# Reading a binder against a bacterial metal-dependent hydrolase

## The target and its site

The target is a metal-dependent hydrolase from Bacteria; the sequence below may be one domain of it. Every structure here, and every gain, loss or null result, is a computational estimate and not a measurement.

Target sequence: MTINKLIKIQHNKRTYNIDLNEVIDLSIPYNFNGKQPNFYNVKKGTLRPLKTDNIDWDVSMGASCNVSEISMNIHCSGTHTESVGHLLKKSGDIGLLLTKPIMAANLITIDTINFCECSDKYHCDVNDYESVISVENFLLKYNKYCDNKTDVLIVRTKPNHENKIFTNYTKSPAPFFTNDTISMIYELKIKHLIVDIPSIDRSSDNGILGNHRMFWGNGFSPHTKINPKSKKTITELAYIPNSVKDGFYFVNIQIPHFVSDAAPSRPLLFKSFEV

Starting binder, a 94-residue minibinder: GLDLTRSERRAIADFAPLVAPFFRDDDGAGDDISITELEFESDGRTVFVNPLPRDRDDPNDFDLLIRIEPRDADSDSDSDADAERERLRVRVRN

Co-folded model of the target and the binder:
Amino acid sequence: MTINKLIKIQHNKRTYNIDLNEVIDLSIPYNFNGKQPNFYNVKKGTLRPLKTDNIDWDVSMGASCNVSEISMNIHCSGTHTESVGHLLKKSGDIGLLLTKPIMAANLITIDTINFCECSDKYHCDVNDYESVISVENFLLKYNKYCDNKTDVLIVRTKPNHENKIFTNYTKSPAPFFTNDTISMIYELKIKHLIVDIPSIDRSSDNGILGNHRMFWGNGFSPHTKINPKSKKTITELAYIPNSVKDGFYFVNIQIPHFVSDAAPSRPLLFKSFEV
Amino acid sequence: GLDLTRSERRAIADFAPLVAPFFRDDDGAGDDISITELEFESDGRTVFVNPLPRDRDDPNDFDLLIRIEPRDADSDSDSDADAERERLRVRVRN
């Protein structure tokens, strides 16, 4: 028998109740050996039984238990959380940055547009019809839904087809943020950004990673000084089902403790009500 | 001391590690967030647990203030003065 629990959280002098048993999972299931999203046409994540002494550790083949080995790309084939170590010679330890089990989050849904339809800038050449998240479309939704400031911002892009859970973005390019939009996110003091796209930068940007550099270092140049002690994170390739409405939530970003710049992640969203 | 069931003790023990990270100092301006109460119902009574920090330099060492109220507190023989209370010191390990 499970005890029903309510947690009372105070956020910016307002009080909320949440039920930790009611959760919305924003991760894309990592389907080893199967259909997976892909960015940069990387090798598919795989899972196989451990083999020792001519034993395949697979119960279906007669072993006493399953013992699996996996090979995976953290950044390009599934929901993952990354740190400033993504840009540094020393990759750091992502597990040290997500110490709070519950954070406040705003979810917004933004219509993408062609780059030629906005006056926004990007730090390298962008073709006219590439899809972007413009600062105007960002502010339209941010101003409507985010009157309560939060450390976490979750961005769902439209169109929001379920095939995002296995899209090959090499063939179907994802939208990305304009520089103007990431500048605004920086100015809003967002500490944890969760997005449903494979990268906040264009897939090819001459290796600059200017939007990443702006988020962690306040500039779009490859010479921008990056703060190696930044505690900000970016979570990419989340999936937010259409049934989840824009608004205020609490979130836990679960990760395995990999001593690495990034880890696969499972962002869990909790509904709340103000008391 | 309070006469807590095994499941009630477990619920309280599971709550303590959720709270400890919110007693740490934060390096930058951000939203102001804290966990202030666990509430649950068990065996016809309501249990409230409120964390209280002890030492800003040791966020893993704090108190839990436990209060138990009868589920139907509007009975004519009971009052809020009859609520059972206990302070429990906790040390959360990483």
């Amino acid at each position: 028998m499970t005890i029903n629990k309510l947690i009372k959280i105070q956020h910016n002098k307002r009080t909320y109740n949440i039920d930790l048993n009611e959760v919305i999972d924003l991760s894309i299931p990592y389907n080893f050996n199967g259909k997976q999203p892909n960015f940069y046409n990387v090798k598919k994540g795989t899972l196989r039984p451990l083999k020792t002494d001519n034993i395949d550790w697979d119960v279906s083949m007669g072993a006493s238990c399953n013992v699996s080995e996996i090979s995976m790309n953290i950044h390009c084939s599934g929901t993952h959380t990354e740190s400033v170590g993504h840009l540094l010679k020393k990759s750091g330890d992502i597990g040290l940055l997500l110490t709070k089990p519950i954070m406040a989050a705003n979810l917004i849904t933004i219509d993408t547009i062609n780059f030629c339809e906005c006056s926004d800038k990007y730090h390298c050449d962008v073709n006219d019809y590439e899809s972007v998240i413009s600062v105007e479309n960002f502010l339209l939704k941010y101003n409507k839904y985010c009157d309560n400031k939060t450390d976490v911002l979750i961005v769902r892009t439209k169109p929001n087809h379920e095939n995002k859970i296995f899209t090959n973005y090499t063939k179907s390019p994802a939208p990305f943020f304009t520089n103007d939009t990431i500048s605004m996110i920086y100015e809003l003091k967002i500490k944890h950004l969760i997005v449903d796209i494979p990268s906040i930068d264009r897939s090819s940007d001459n290796g600059i990673l200017g939007n990443h550099r702006m988020f962690w270092g306040n500039g779009f140049s490859p010479h921008t000084k990056i703060n190696p002690k930044s505690k900000k994170t970016i979570t990419e390739l989340a999936y937010i089902p259409n049934s989840v409405k824009d608004g205020f939530y609490f979130v836990n970003i679960q990760i395995p403790h990999f001593v690495s710049d990034a880890a696969p992640s499972r962002p869990l969203l909790f509904k709340s009500f103000e008391v | 001391g309070l006469d807590l069931t095994r499941s009630e003790r477990r619920a309280i023990a599971d709550f303590a590690p959720l709270v400890a990270p919110f007693f740490r100092d934060d390096d930058g301006a951000g939203d102001d967030i804290s966990i202030t109460e666990l509430e649950f119902e068990s065996d016809g009574r309501t249990v409230f647990v409120n964390p209280l920090p002890r030492d800003r330099d040791d966020p893993n060492d704090f108190d839990l203030l436990i209060r138990i109220e009868p589920r139907d507190a509007d009975s004519d023989s009971d009052s809020d003065a009859d609520a059972e209370r206990e302070r429990l010191r906790v040390r959360v390990r990483n």

The site centers on a target strand, L6 to H11, with the loop T99 to I102 beside it and D151 and K191 near the edge. The binder lays its own strand 1 (positions 33 to 40) along the target strand, largely through backbone hydrogen bonds. Its helix 1 covers the K100 loop, and an acidic loop joins the two. In each step, swaps are made on the baseline, the best design so far.

## The acidic loop, helix 1 and strand 1

Problem: Is the variant with D to E at position 31 and F to S at position 40 worth pursuing for binding?

Solution: No, it is predicted to bind far worse, and the baseline stays. In the loop, D31's side chain hydrogen-bonds to target H11 and to the backbone of D151. At the end of strand 1, F40 rests on I3 and K5. The variant has no reliable modelled placement, so its contacts can't be read. Perhaps serine leaves too little surface at 40, or the longer glutamate fits poorly at 31; the pair can't be separated.

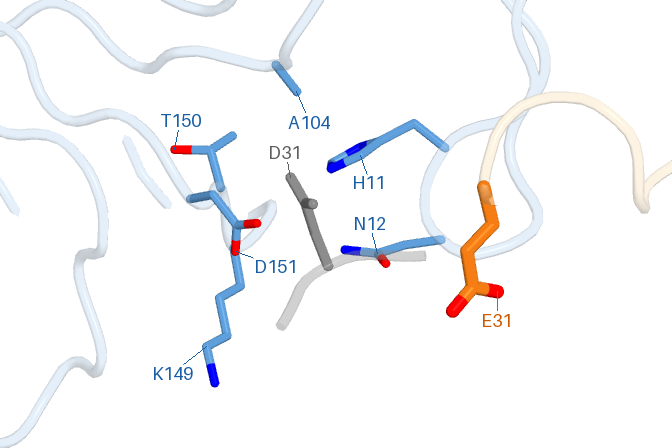
D to E at position 31, laid onto the earlier design's pose, with the old side chain gray, the new one orange and target residues H11, N12, A104, K149, T150 and D151 blue. The close-ups each come from a single predicted structure, whose polar contacts are dashed; the discussion ignores those that don't recur across predictions.

Problem: Good or bad for binding: P to V at position 21 with F to Y at position 22, both on helix 1?

Solution: Good, by prediction; this becomes the baseline. P21 touches T99, K100 and P101, while V21 keeps only K100. Y22 holds F22's contacts with K100, P101 and I102, and its side chain adds a hydrogen bond to the backbone of I102. Nearby, D25 gains a salt bridge with K100, and I33 trades I9 and F250 for H11. A likely reason is that tyrosine keeps the aromatic ring while adding a polar group.

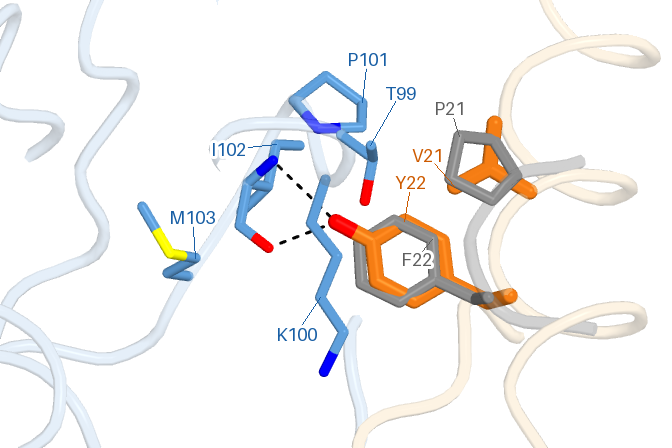
F to Y at position 22 and P to V at position 21, near target residues T99, K100, P101, I102 and M103.

Problem: What is the expected affinity change for V to Y at position 21 with L to F at position 38?

Solution: A large decrease, so the baseline is kept. V21 sits against K100 from helix 1, and L38 against I7 from strand 1. The model finds no dependable pose for the variant. Both new side chains are bulky aromatics, and one or both may be too large for the space.

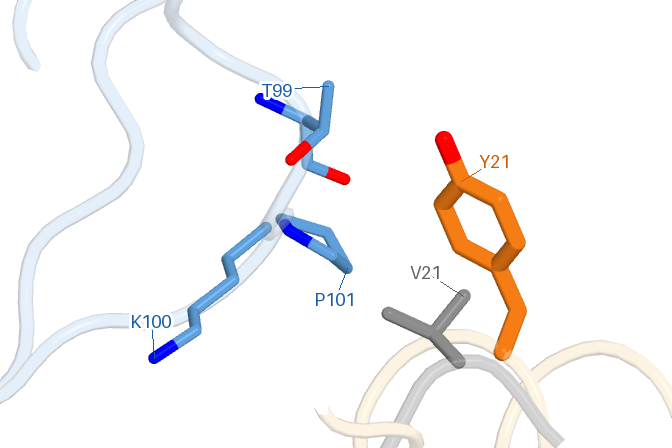
V to Y at position 21, laid onto the earlier design's pose, near target residues T99, K100 and P101.

Problem: Say what A to D at position 29 and T to L at position 36 do to the interaction with the target.

Solution: Together they are predicted to tighten it, and both carry forward. In the loop, A29 only grazes K191, whereas D29 makes a backbone hydrogen bond to it. On strand 1, T36's side-chain hydrogen bond to the backbone of K8 goes, but the backbone pairing with K8 stays and L36 covers K8 and Q10. E37 gives up some contact with K8. The larger, greasier leucine plausibly buries more surface, though the credit remains shared.

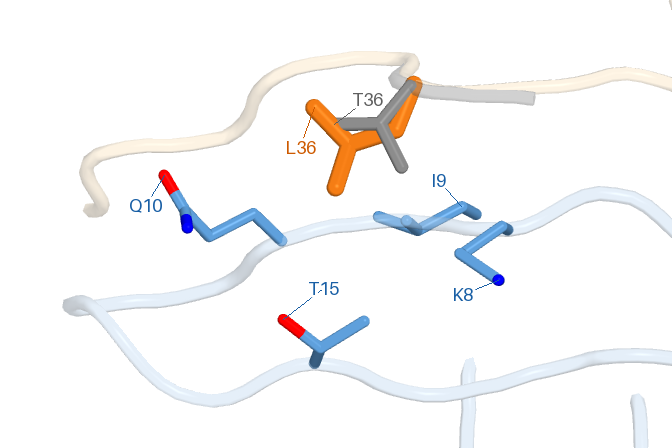
T to L at position 36, near target residues K8, I9, Q10 and T15.

Problem: Gain, loss or no change from L to V at position 38 with E to W at position 39?

Solution: A large predicted loss; the baseline stands. L38 packs against I7, but V38 only brushes L6 and I7. E39 pairs backbone to backbone with L6; W39 touches N4 and L6 without that pairing. Helix 1 also loses contacts: F15 with I7, L18 with I102 and V21 with P101. Tryptophan's bulk may push the strand out of register with its partner, but valine could share the blame.

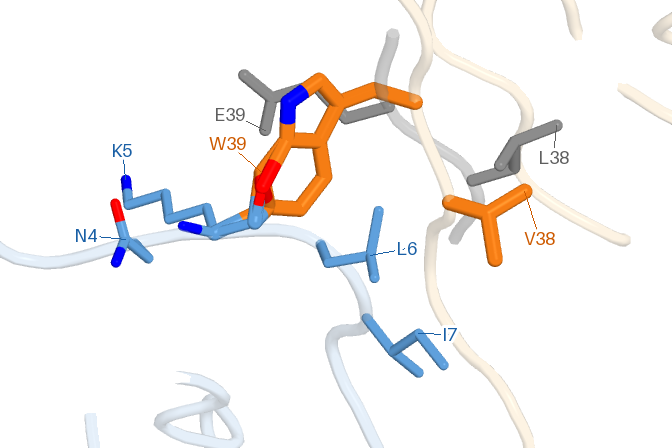
E to W at position 39 and L to V at position 38, with the old binder laid onto the new pose, near target residues N4, K5, L6 and I7.

## The start of helix 1 and the middle of strand 1

Problem: Is the variant with A to Y at position 11 and I to W at position 35 worth pursuing for binding?

Solution: No, the prediction is far weaker binding, and the baseline is unchanged. A11 sits near K5 with almost no contact, while I35 presses on I9 from mid-strand. No trustworthy pose emerges for the variant. Both swaps add a great deal of bulk, which one or both sites may not accommodate.

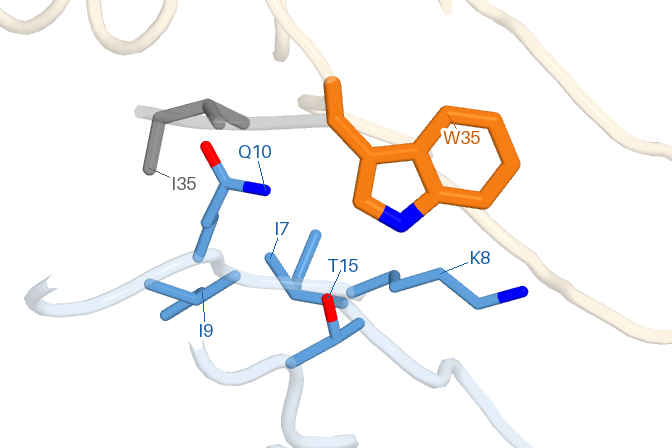
I to W at position 35, laid onto the earlier design's pose, near target residues I7, K8, I9, Q10 and T15.

Problem: Good or bad for binding: A to Q at position 11 with E to R at position 39?

Solution: Good, as modelled, and the pair joins the baseline. Q11 forms a hydrogen bond to K5 that alanine's side chain cannot make. R39 keeps E39's backbone pairing and its packing on L6. Against that, F15 and L38 both lose I7. The new polar contact may help, but these mixed changes only partly explain the gain.

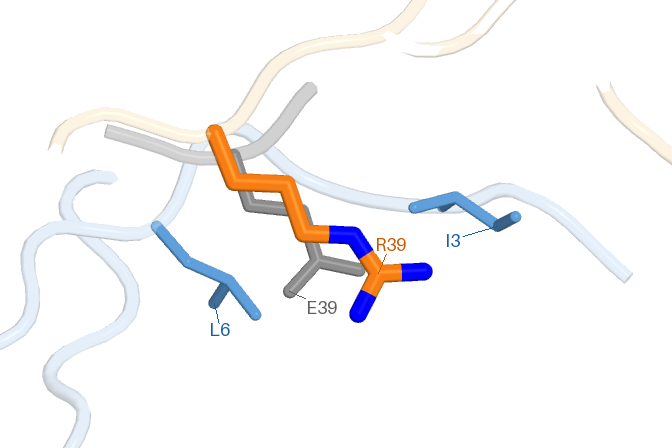
E to R at position 39, near target residues I3 and L6.

## Beyond the interface, and back to helix 1

Problem: What is the expected affinity change for A to S at position 73 with E to M at position 86?

Solution: None to speak of, so the baseline stays as it is. Position 73 is in a loop and 86 in strand 4, and neither has a lasting contact with the target before or after. Distance from the site is the likely reason.

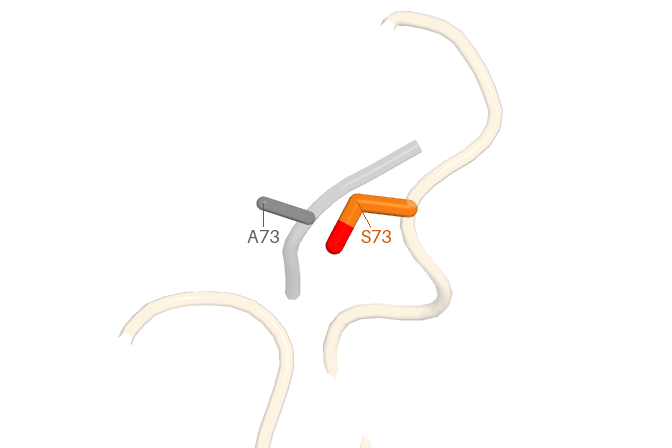
A to S at position 73, with no target residue close enough to be drawn.

Problem: Say what V to I at position 21 and T to I at position 46 do to the interaction with the target.

Solution: They are predicted to loosen it greatly, and neither is kept. V21 now lies against K100 and P101; T46, in strand 2, has no steady target contact. The variant's placement is too uncertain to read. Isoleucine is only slightly larger than valine, so the contacts don't explain so large a drop.

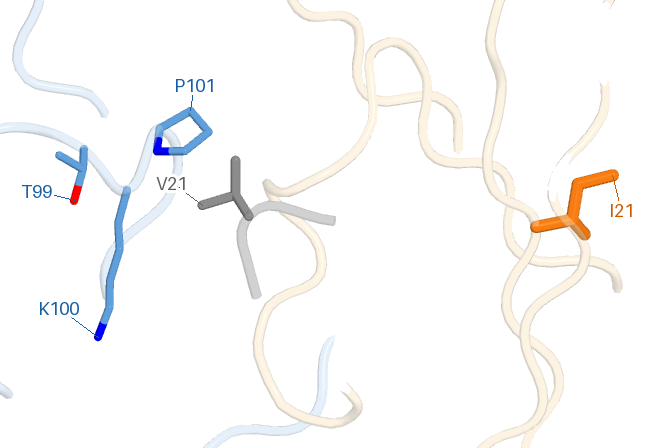
V to I at position 21, laid onto the earlier design's pose, near target residues T99, K100 and P101.

## The greasy and paired faces of strand 1

Problem: Gain, loss or no change from I to T at position 35 with E to Q at position 41?

Solution: Loss, and a large one by prediction; the baseline holds. I35 covers I9, while E41 is barely in reach of I3. The variant yields no clear pose. Threonine is smaller and more polar than isoleucine, so weaker greasy contact with I9 is a reasonable suspicion.

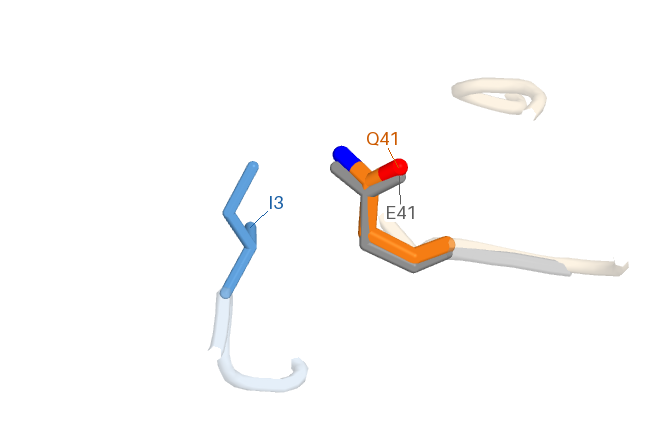
E to Q at position 41, laid onto the earlier design's pose, near target residue I3.

Problem: Is the variant with I to S at both position 33 and position 35 worth pursuing for binding?

Solution: No, it is predicted to bind far worse, and the baseline remains. I33 packs against H11 and M103, and I35 against I9. With serine at both, the model can't place the binder dependably. Two small polar side chains probably give up much of the strand's greasy surface.

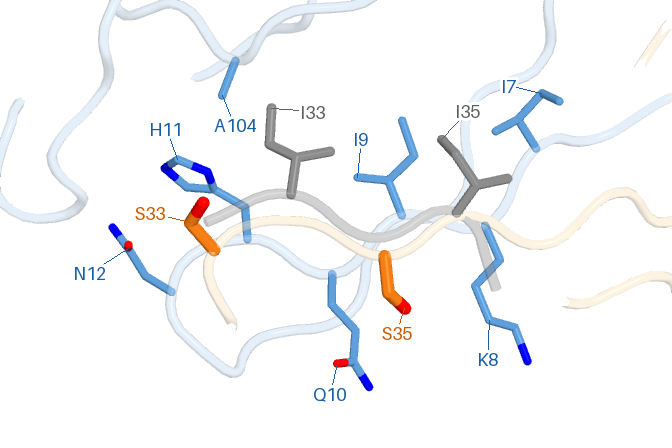
I to S at positions 33 and 35, near target residues I7, K8, I9, Q10, H11, N12 and A104.

Problem: Good or bad for binding: V to S at position 21 with S to Y at position 34?

Solution: Bad, with a large predicted drop, so the baseline is retained. S21 only skims T99, K100 and P101, where V21 packs firmly on the last two. Y34 keeps the backbone pairing with Q10 and adds side-chain contact there. Serine's lost greasy surface may matter, but the contacts alone don't account for the size of the fall.

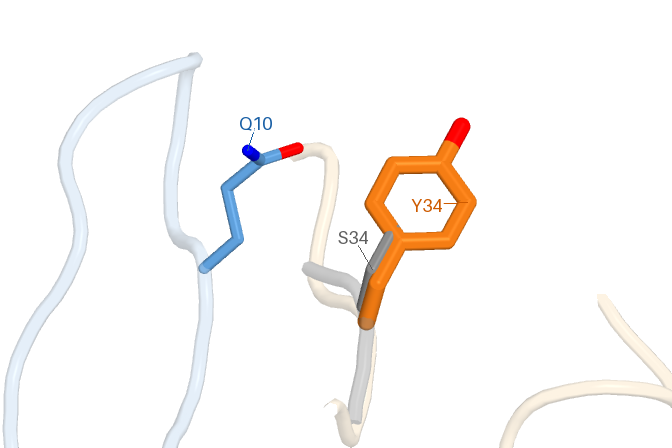
S to Y at position 34, near target residue Q10.

Problem: What is the expected affinity change for Y to F at position 22 with I to V at position 33?

Solution: A large decrease; the baseline is unchanged. F22 still meets P101 and I102 but loses K100 and the hydrogen bond to the backbone of I102. V33 keeps H11 and loses M103. One of D32's backbone hydrogen bonds to N12 also goes. The missing polar group of tyrosine and the smaller side chain at 33 are both plausible causes.

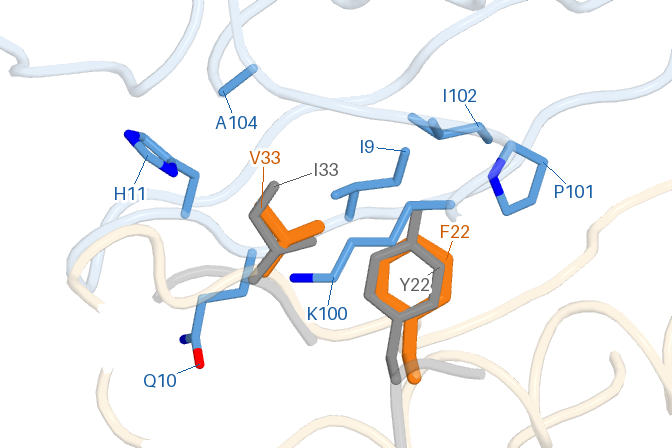
I to V at position 33 and Y to F at position 22, near target residues I9, Q10, H11, K100, P101, I102 and A104.

Problem: Say what I to S at position 33 and R to G at position 39 do to the interaction with the target.

Solution: They loosen it greatly, according to the model, and are not carried forward. I33 packs on H11 and M103; R39 pairs with L6 through its backbone and packs on it too. The variant has no pose firm enough to compare. Both swaps strip away side-chain surface, a likely but unseparated cause.

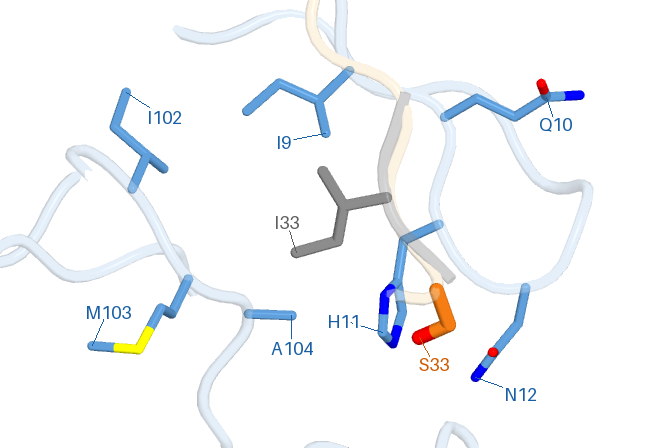
I to S at position 33, near target residues I9, Q10, H11, N12, I102, M103 and A104.

## Charges, the tyrosine and the strand backbone

Problem: Gain, loss or no change from D to S at position 29 with E to Q at position 37?

Solution: A predicted loss, clear but not among the largest, so the baseline stays. D29 has a salt bridge with K191; S29 makes only a backbone hydrogen bond to it. E37 has a salt bridge with K8; Q37 keeps just the backbone pairing. Both swaps remove a negative charge facing a lysine, which probably weakens the attraction.

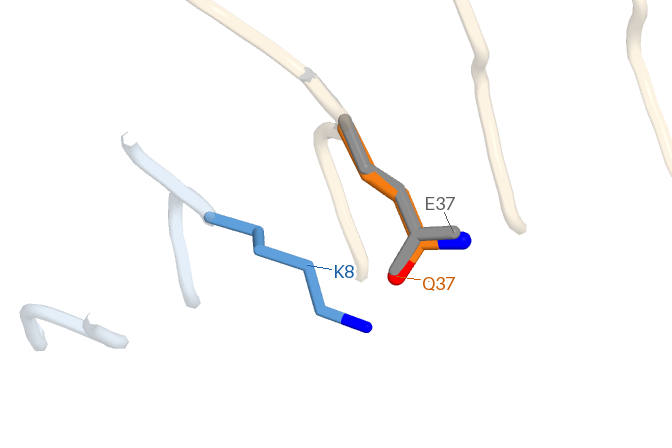
E to Q at position 37, near target residue K8.

Problem: Is the variant with Y to V at position 22 and L to I at position 38 worth pursuing for binding?

Solution: No, far weaker binding is predicted, and the baseline is kept. Y22's broad contact with K100, P101 and I102 shrinks to a light touch on P101, and its hydrogen bond disappears. I38 shifts from K5 to I7. Q11 also loses its bond to K5, and V21 its contact with K100. Valine has neither the ring nor the polar group of tyrosine, a probable part of the loss.

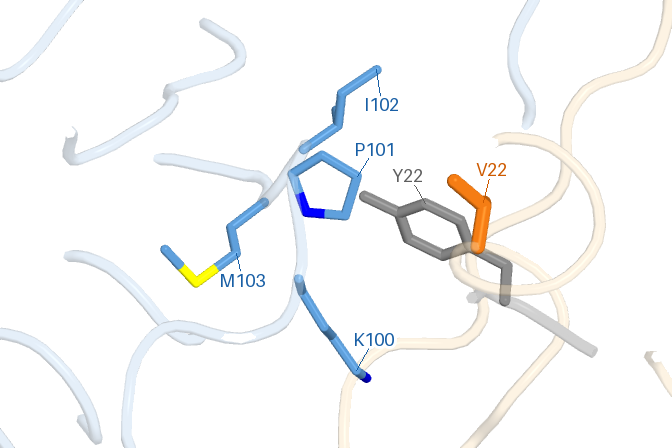
Y to V at position 22, near target residues K100, P101, I102 and M103.

Problem: Good or bad for binding: D to Q at position 25 with L to P at position 36?

Solution: Bad, by a large predicted margin, and the baseline stands. D25 has a salt bridge with K100, while L36 pairs with K8 and packs on K8 and Q10. In the variant, the binder sits differently and neither position keeps a steady target contact. Proline commonly disrupts strands, which may explain the move, though losing D25's charge could contribute.

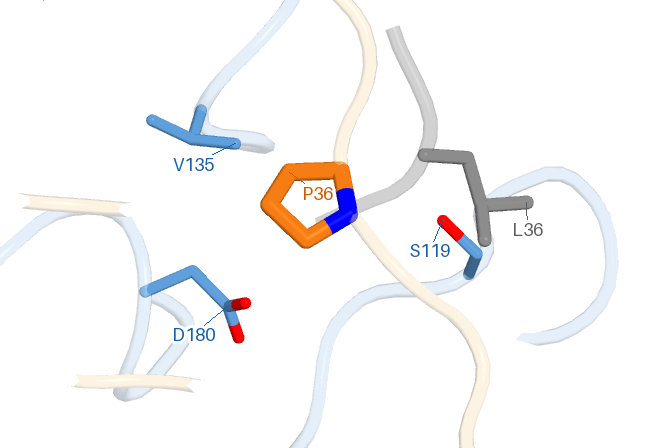
L to P at position 36, with the old binder laid onto the new pose, near target residues S119, V135 and D180.

## What this target wants from a binder

The best design is the baseline left by the swaps at positions 11 and 39. It is predicted to bind far better than the start, and carries Q11, V21, Y22, D29, L36 and R39.

Final binder: GLDLTRSERRQIADFAPLVAVYFRDDDGDGDDISILELRFESDGRTVFVNPLPRDRDDPNDFDLLIRIEPRDADSDSDSDADAERERLRVRVRN

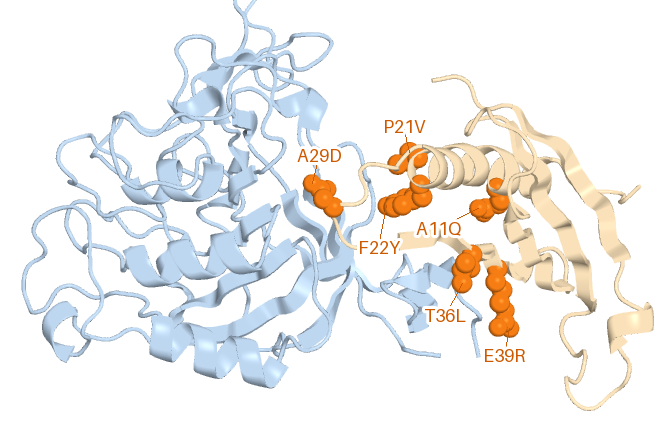
The whole final complex, with the target pale blue, the binder pale orange and the side chains that differ from the start shown as orange spheres.

Swaps always came in pairs, so each lesson below is a leaning, not a proof.

On helix 1, the predictions favor a tyrosine at 22, which joins ring contact with a hydrogen bond to the backbone of I102; versions with phenylalanine or valine there fared worse. At 21 they favor valine over tyrosine, isoleucine or serine.

On strand 1, they favor isoleucine at 33 and 35, facing H11, M103 and I9, and leucine at 36 and 38. Smaller or polar replacements at 33 and 35 went with large losses, as did tryptophan at 35 and every replacement tried at 38. Position 39 accepts glutamate or arginine while its backbone pairs with L6; the variants with tryptophan or glycine did poorly. Proline at 36 is best avoided.

Around the edge, the target's lysines favor acids: D25 for K100, D29 for K191 and E37 for K8. D31 suits H11 and the backbone of D151, even with D151's like charge close by. Positions 73 and 86, far from the site, offer little leverage.